# Substitutions in a minibinder against UPF0150 protein ssl0259

The target was the bacterial UPF0150 protein ssl0259, or possibly one domain of it. Its binding site combined an exposed β-strand edge with a neighbouring helix bearing hydrophobic and acidic side chains.

Target sequence: MNYPIVIYPCAEGGFVAEIPALCGCLAQGETLEETLEELMIVKDLWLETAQTHNQKLPSLEAEIAKIKMLSAA

Starting minibinder, 73 residues: SNQFIIFRMPHDPNADEFSDAERALLQALVDFLRRRGIDLSIDDIEIPGPDEPWVVINYYLSDEVLDRIARPQ

The two are predicted to dock like this:
């Protein structure tokens, strides 16, 4: 599940990366590499928890379309 | 499959150039992408217009590259 990732800088330094399709799935780090590494760990846990609670997952195609509209605007 | 990644950075809509702080963040992104084989120059990054309060830069990373970032070998 390769939901789009959004990365942005923090005012204090470093970066935040998040997966908007997955509520609360975000991580912070000092470098882009560190931040993405942590995000992948959080994503795996998020998806594992959703599976355990029989939660419905967002459509990958719909989420890609949403992000592309924001990028194009 | 590829990973869609969006870098977002706030930008003063009244500014016609990137600030020194903005350039430093963009240089970190450029260096990160160059290490992944994506050759991007800060000069190729569009300055957002007055109605666009964000710099938005889109990339596709292969699963192999993303796995190296997320789970160092």

All structures and outcomes here were computed, and none was measured in an assay.

In the starting model, the binder's first strand paired with the backbone of target Ile5 and Ile7. Its first helix lay against target Pro9, Phe15, Leu32, Glu33 and Leu36, and its second helix reached target Met40. Each candidate was made by substitution in the parent sequence, meaning the best binder up to that point.

## 1. Arg8Pro and Asn58Asp

With Arg8Pro and Asn58Asp, the binder was predicted to grip the target far worse. In the first strand, Arg8 had touched target Val6 and shared a backbone hydrogen bond with target Ile7, while Asn58 in the second strand had bonded to target Ser71. The candidate could not be placed reliably. Proline lacks an amide hydrogen and may have disrupted strand pairing, although the two effects were not separated. Neither substitution was kept.

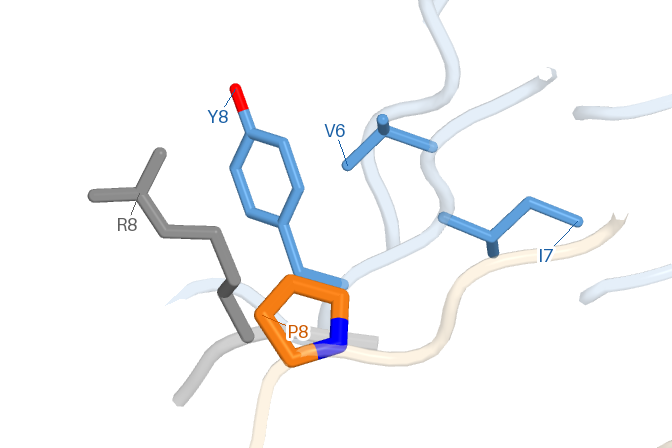
Arg8Pro beside target Val6, Ile7 and Tyr8, with the old side chain gray, the new one orange and target residues blue. The close-ups each come from a single predicted structure, whose polar contacts are dashed; the text follows the consensus of the predictions, so the two can differ.

## 2. Phe4Leu

The predicted outcome of Phe4Leu was a gain in binding. Phenylalanine at this first-strand position had rested against target Pro4, Ile67 and Lys68. Leucine kept only the Pro4 contact and the backbone bond to target Ile5. The smaller side chain may have fitted more comfortably, though the contacts alone did not explain the gain. This candidate became the parent sequence.

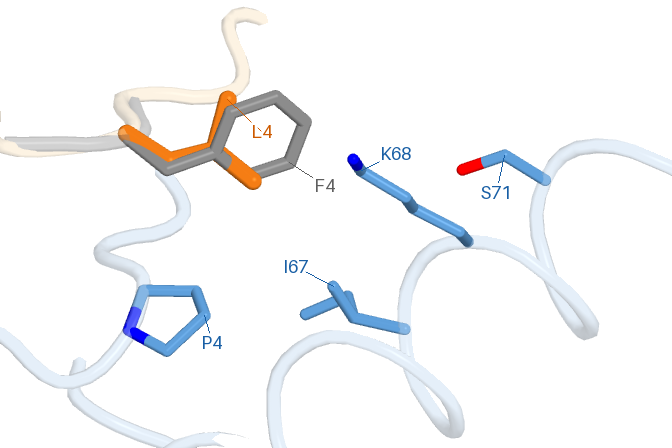
Phe4Leu with target Pro4, Ile67, Lys68 and Ser71.

## 3. Gln3Leu and Arg8Tyr

Gln3Leu and Arg8Tyr were evaluated together, and the modelled candidate bound more weakly than the parent sequence. Leu3 gave up glutamine's contacts with target Asn2 and Ile5 and its hydrogen bond to the target Tyr3 backbone. Farther along the strand, the new tyrosine preserved arginine's contacts and added target Tyr8. The binder also shifted, and its Leu25 and Leu29 left target Pro9 and Leu32. Either substitution could have been responsible, and both were dropped.

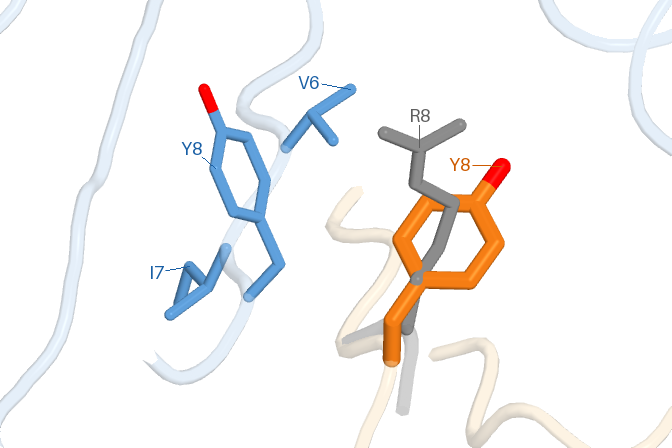
Arg8Tyr near target Val6, Ile7 and Tyr8.

## 4. Arg8Leu

Arg8Leu rendered the binder far less potent in the prediction. No dependable bound arrangement emerged to compare with arginine's contacts at target Val6 and Ile7. Since leucine can still form backbone hydrogen bonds, the loss suggested that arginine's length or charge mattered at this end of the strand. Arg8 stayed.

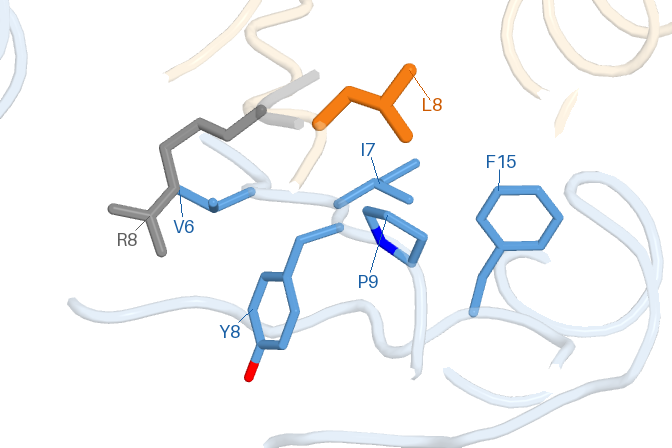
Arg8Leu overlaid on the earlier pose, with target Val6, Ile7, Tyr8, Pro9 and Phe15.

## 5. Ile69Leu

Ile69Leu probably made no difference to predicted binding. From the second helix, isoleucine had touched target Leu36 and Glu37, whereas leucine touched Glu33 and Leu36. Binder Phe7 also lost target Phe15. The two isomers appeared to cover the target helix about equally well, and the parent sequence was retained.

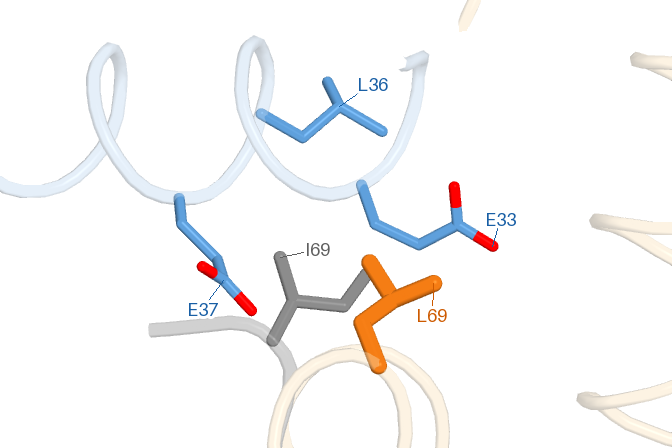
Ile69Leu alongside target Glu33, Leu36 and Glu37.

## 6. Leu25Tyr

With Leu25Tyr, the modelled binder gripped the target better. Leucine in the first helix had lain against target Pro9 and Phe15. Tyrosine kept both, reached target Tyr8 and hydrogen-bonded to the target Ile7 backbone. Binder Ala28 gained target Phe15, while binder Phe7, Leu29 and Ala70 lost hydrophobic contacts. A ring with a polar tip plausibly suited this nonpolar patch bordered by exposed backbone. The substitution was carried forward.

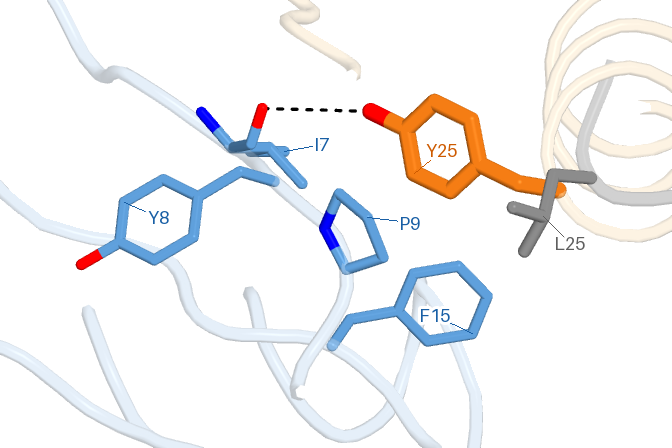
Leu25Tyr with target Ile7, Tyr8, Pro9 and Phe15.

## 7. Leu4Glu and Tyr59Arg

The computed outcome of Leu4Glu with Tyr59Arg was no real change in binding. Glutamate maintained leucine's contact with target Pro4 and its backbone bond to target Ile5, perhaps because its methylene groups offered a similar surface. At position 59 in the second strand, neither residue engaged the target steadily. Binder Arg8 gained a hydrogen bond to the target Leu70 backbone, and binder Gln3 lost target Asn2. The pair was not adopted.

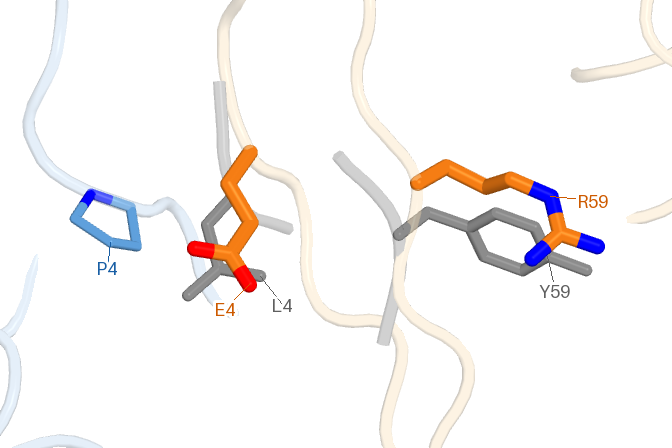
Leu4Glu and Tyr59Arg, shown with target Pro4.

## 8. Ile69Leu

Ile69Leu was evaluated again, now alongside Tyr25, and was predicted to bind about as strongly as the parent sequence. This time leucine made no lasting contact where isoleucine had met target Leu36 and Glu37, implying that this packing contributed little. Ile69 remained.

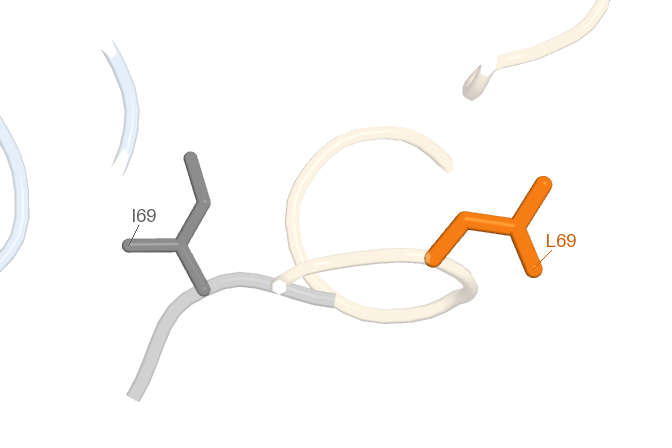
Ile69Leu with the old binder overlaid on the new pose and no target residue near enough to draw.

## 9. Leu29Tyr

Leu29Tyr left the binder's expected potency essentially unchanged. Leucine in the first helix had only grazed target Leu32, and tyrosine settled against it. Meanwhile, binder Tyr25 lost its hydrogen bond to the target Ile7 backbone, so the two changes may have cancelled. The candidate was set aside.

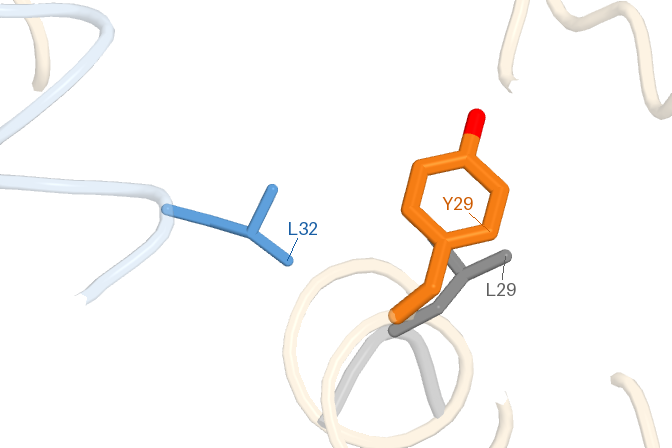
Leu29Tyr next to target Leu32.

## 10. Arg35Lys and Trp54Phe

Arg35Lys with Trp54Phe probably improved binding, as modelled. Lysine in the first helix preserved arginine's salt bridge to target Glu33, and neither aromatic residue at second-strand position 54 held a target contact.

The differences lay elsewhere. Binder Ile5 gained target Leu36, binder Phe7 regained target Phe15, and the Tyr25 hydrogen bond moved from the backbone of target Ile7 to that of Cys10. Binder Arg8 and Pro10 lost their packing with target Val6 and Pro9. A smaller residue at 54 might have let the binder resettle, but neither substitution was tested alone. Both entered the parent sequence.

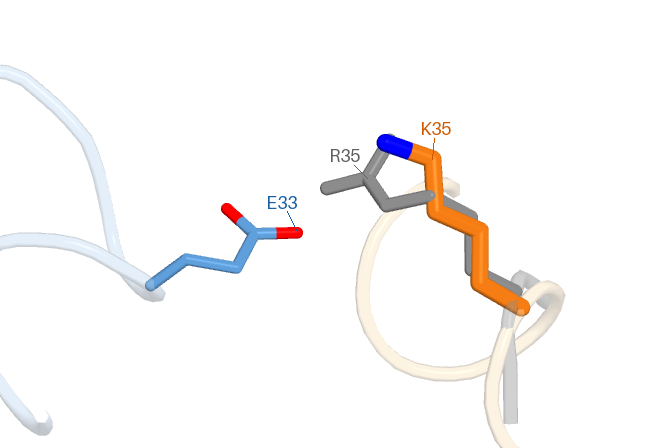
Arg35Lys beside target Glu33.

## 11. Lys35Glu

With Lys35Glu, the predicted grip on the target was about the same. Reversing the charge removed the salt bridge to target Glu33 and put nothing in its place. That bridge was seemingly dispensable, perhaps because binder Arg36 also paired with Glu33. Lys35 was kept.

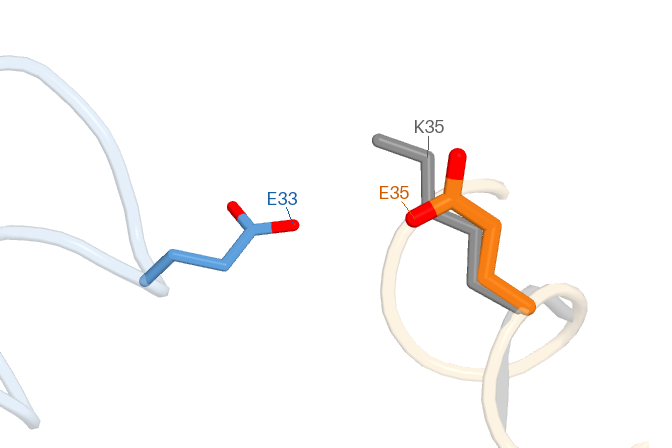
Lys35Glu beside target Glu33.

## 12. Asn2Ser and Leu4Val

The outcome of Asn2Ser with Leu4Val was a loss of predicted binding. At the start of the first strand, serine retained the backbone hydrogen bond to target Asn2. Valine still paired with target Ile5 but no longer reached target Pro4, and binder Leu66 lost target Met40. Valine may have been too short, though a cost from serine could not be excluded. The parent sequence stood.

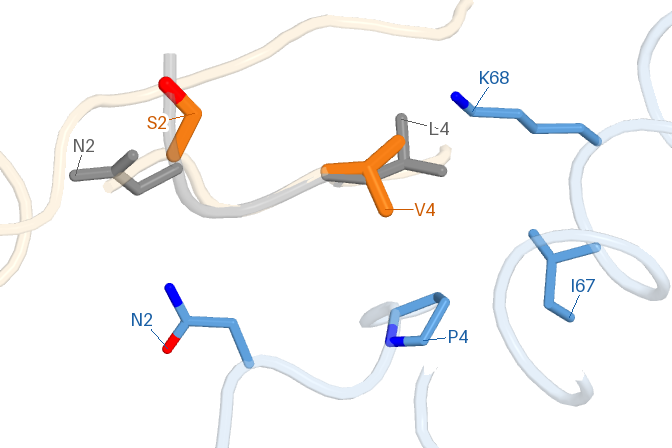
Leu4Val and Asn2Ser with target Asn2, Pro4, Ile67 and Lys68.

## 13. Leu4Thr and Ile5Phe

Leu4Thr and Ile5Phe were evaluated as a pair, and computed binding was far weaker than for the parent sequence. Threonine reproduced leucine's contacts. Phenylalanine kept target Ile7 and Leu36 but lost target Ile5. The hydrogen bond from binder Asn2 also disappeared, as did Arg36's packing against target Glu33. A bulky ring may have crowded the paired strands, but its effect was not isolated from threonine's. Both were discarded.

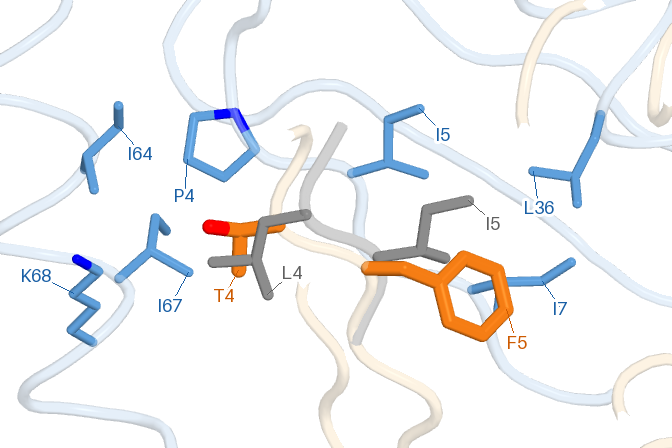
Leu4Thr and Ile5Phe among target Pro4, Ile5, Ile7, Leu36 and Ile67.

## 14. Tyr25Phe

Tyr25Phe rendered the modelled binder less potent. The ring still met target Pro9 and Phe15 and added Tyr8, but without a hydroxyl it made no bond to the target Cys10 backbone. Nearby packing also rearranged, with binder Phe7 moving from target Phe15 to Leu32. The result suggested that a ring alone did not supply tyrosine's advantage, and Tyr25 stayed.

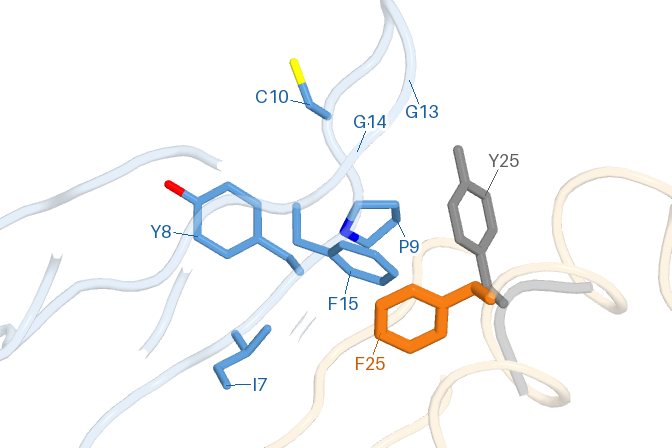
Tyr25Phe with target Tyr8, Pro9, Cys10 and Phe15.

## 15. Ala70Leu

Ala70Leu probably impaired binding, according to the prediction. Alanine in the second helix had touched target Met40. Leucine reached target Leu36 as well, but binder Leu66 lost its own contact with Met40. The extra bulk may have disturbed the fit between the helices. Alanine was retained.

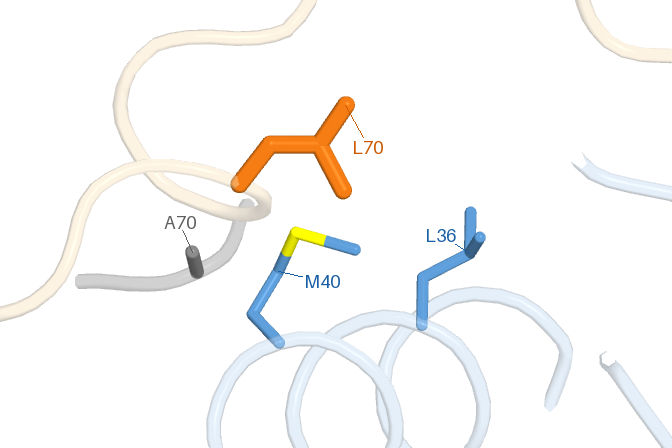
Ala70Leu near target Leu36 and Met40, with the old binder overlaid on the new pose.

## 16. Tyr59Ile

With Tyr59Ile, the binder was expected to grip the target worse. Tyrosine had merely brushed target Ile7, and isoleucine made no persistent contact. Elsewhere, binder Asn2 lost its hydrogen bond, and binder Arg36 and Ile69 stopped packing against target Glu33. The cost may have been indirect and particular to isoleucine, since arginine had been tolerated here alongside Leu4Glu. The substitution was dropped.

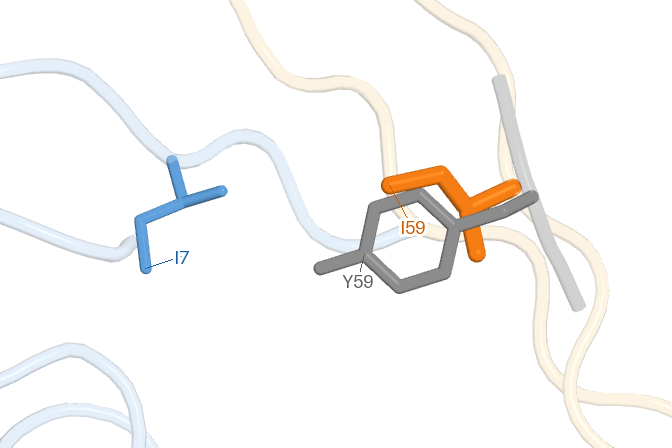
Tyr59Ile near target Ile7.

## 17. Phe7Ile and Phe32Asn

The predicted outcome of Phe7Ile with Phe32Asn was a large loss of binding. Phe7 in the first strand had contacted target Phe15, and Phe32 in the first helix had covered target Leu32, Glu33 and Leu36. The candidate's position on the target was too uncertain to assign contacts. Removing both rings likely depleted the hydrophobic interface, with each one's share unknown. Neither change was kept.

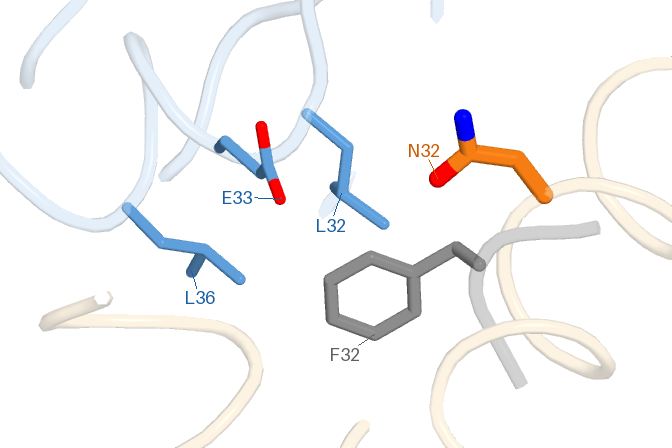
Phe32Asn with target Leu32, Glu33 and Leu36.

## 18. Tyr25Leu

The reversion Tyr25Leu was evaluated and bound more weakly than the parent sequence in the model. Leucine held target Pro9 and Phe15 but lacked the bond to the Cys10 backbone. Binder Ile5 and Leu66 also lost target Leu36 and Met40. As with phenylalanine, the result pointed to a role for the hydroxyl, and Tyr25 remained.

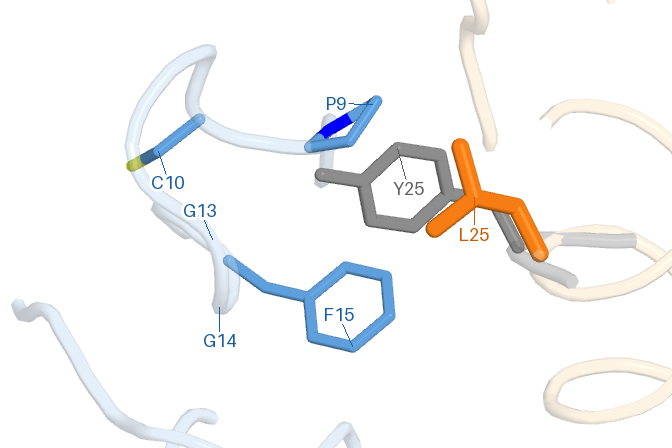
Tyr25Leu with target Pro9, Cys10, Gly13, Gly14 and Phe15.

## 19. Phe32Ile

Phe32Ile rendered the binder far less potent by computation. Phenylalanine had spanned target Leu32, Glu33 and Leu36, whereas isoleucine yielded no trustworthy complex. Hydrophobicity alone appeared insufficient, and the broad ring may have been needed to cover this helical face. The parent sequence was unchanged.

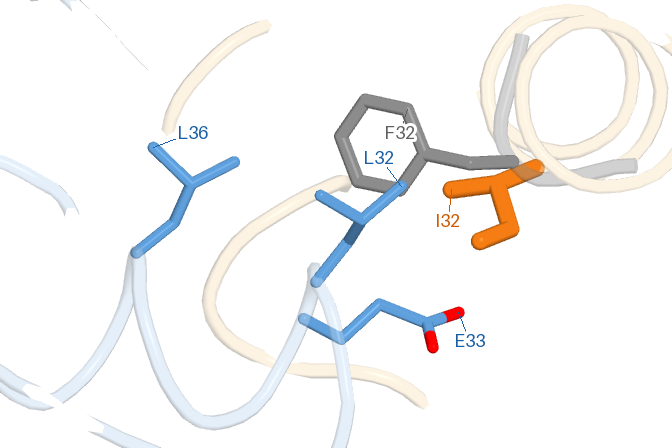
Phe32Ile with target Leu32, Glu33 and Leu36.

## The best design and what the predictions favored

Candidate 10 was the best overall, carrying Phe4Leu, Leu25Tyr, Arg35Lys and Trp54Phe. It ranked far above the start in predicted binding, and its interface was modelled with confidence.

Final sequence: SNQLIIFRMPHDPNADEFSDAERAYLQALVDFLRKRGIDLSIDDIEIPGPDEPFVVINYYLSDEVLDRIARPQ

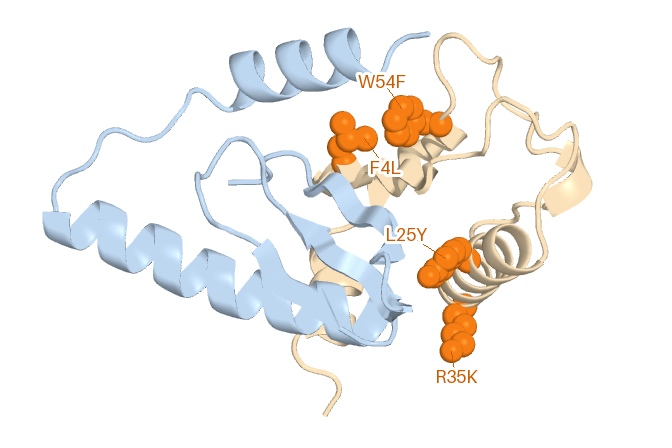
The final complex, with the target pale blue, the binder pale orange and side chains that differ from the start as orange spheres.

The predictions favored a binder strand paired with target Ile5 and Ile7 through the backbone of positions 4, 6 and 8, with binder Ile5, Ile6 and Phe7 supplying hydrophobic packing. Leucine outperformed phenylalanine at position 4, and arginine was strongly preferred to leucine at 8. On the first helix, they favored tyrosine at 25, which covered target Pro9 and Phe15 while bonding to nearby backbone, and phenylalanine at 32, against target Leu32 and Leu36. A small alanine at 70 suited target Met40. Binder positions 29, 35 and 69 tolerated the changes tried, even the loss of a salt bridge.

The changes to avoid, by these predictions, were leucine at 8, removal of the hydroxyl at 25, loss of the ring at 32, isoleucine at 59 and leucine's added bulk at 70. Proline or tyrosine at 8, β-branched residues at 4 and phenylalanine at 5 were also suspect, although each was tested only alongside another substitution.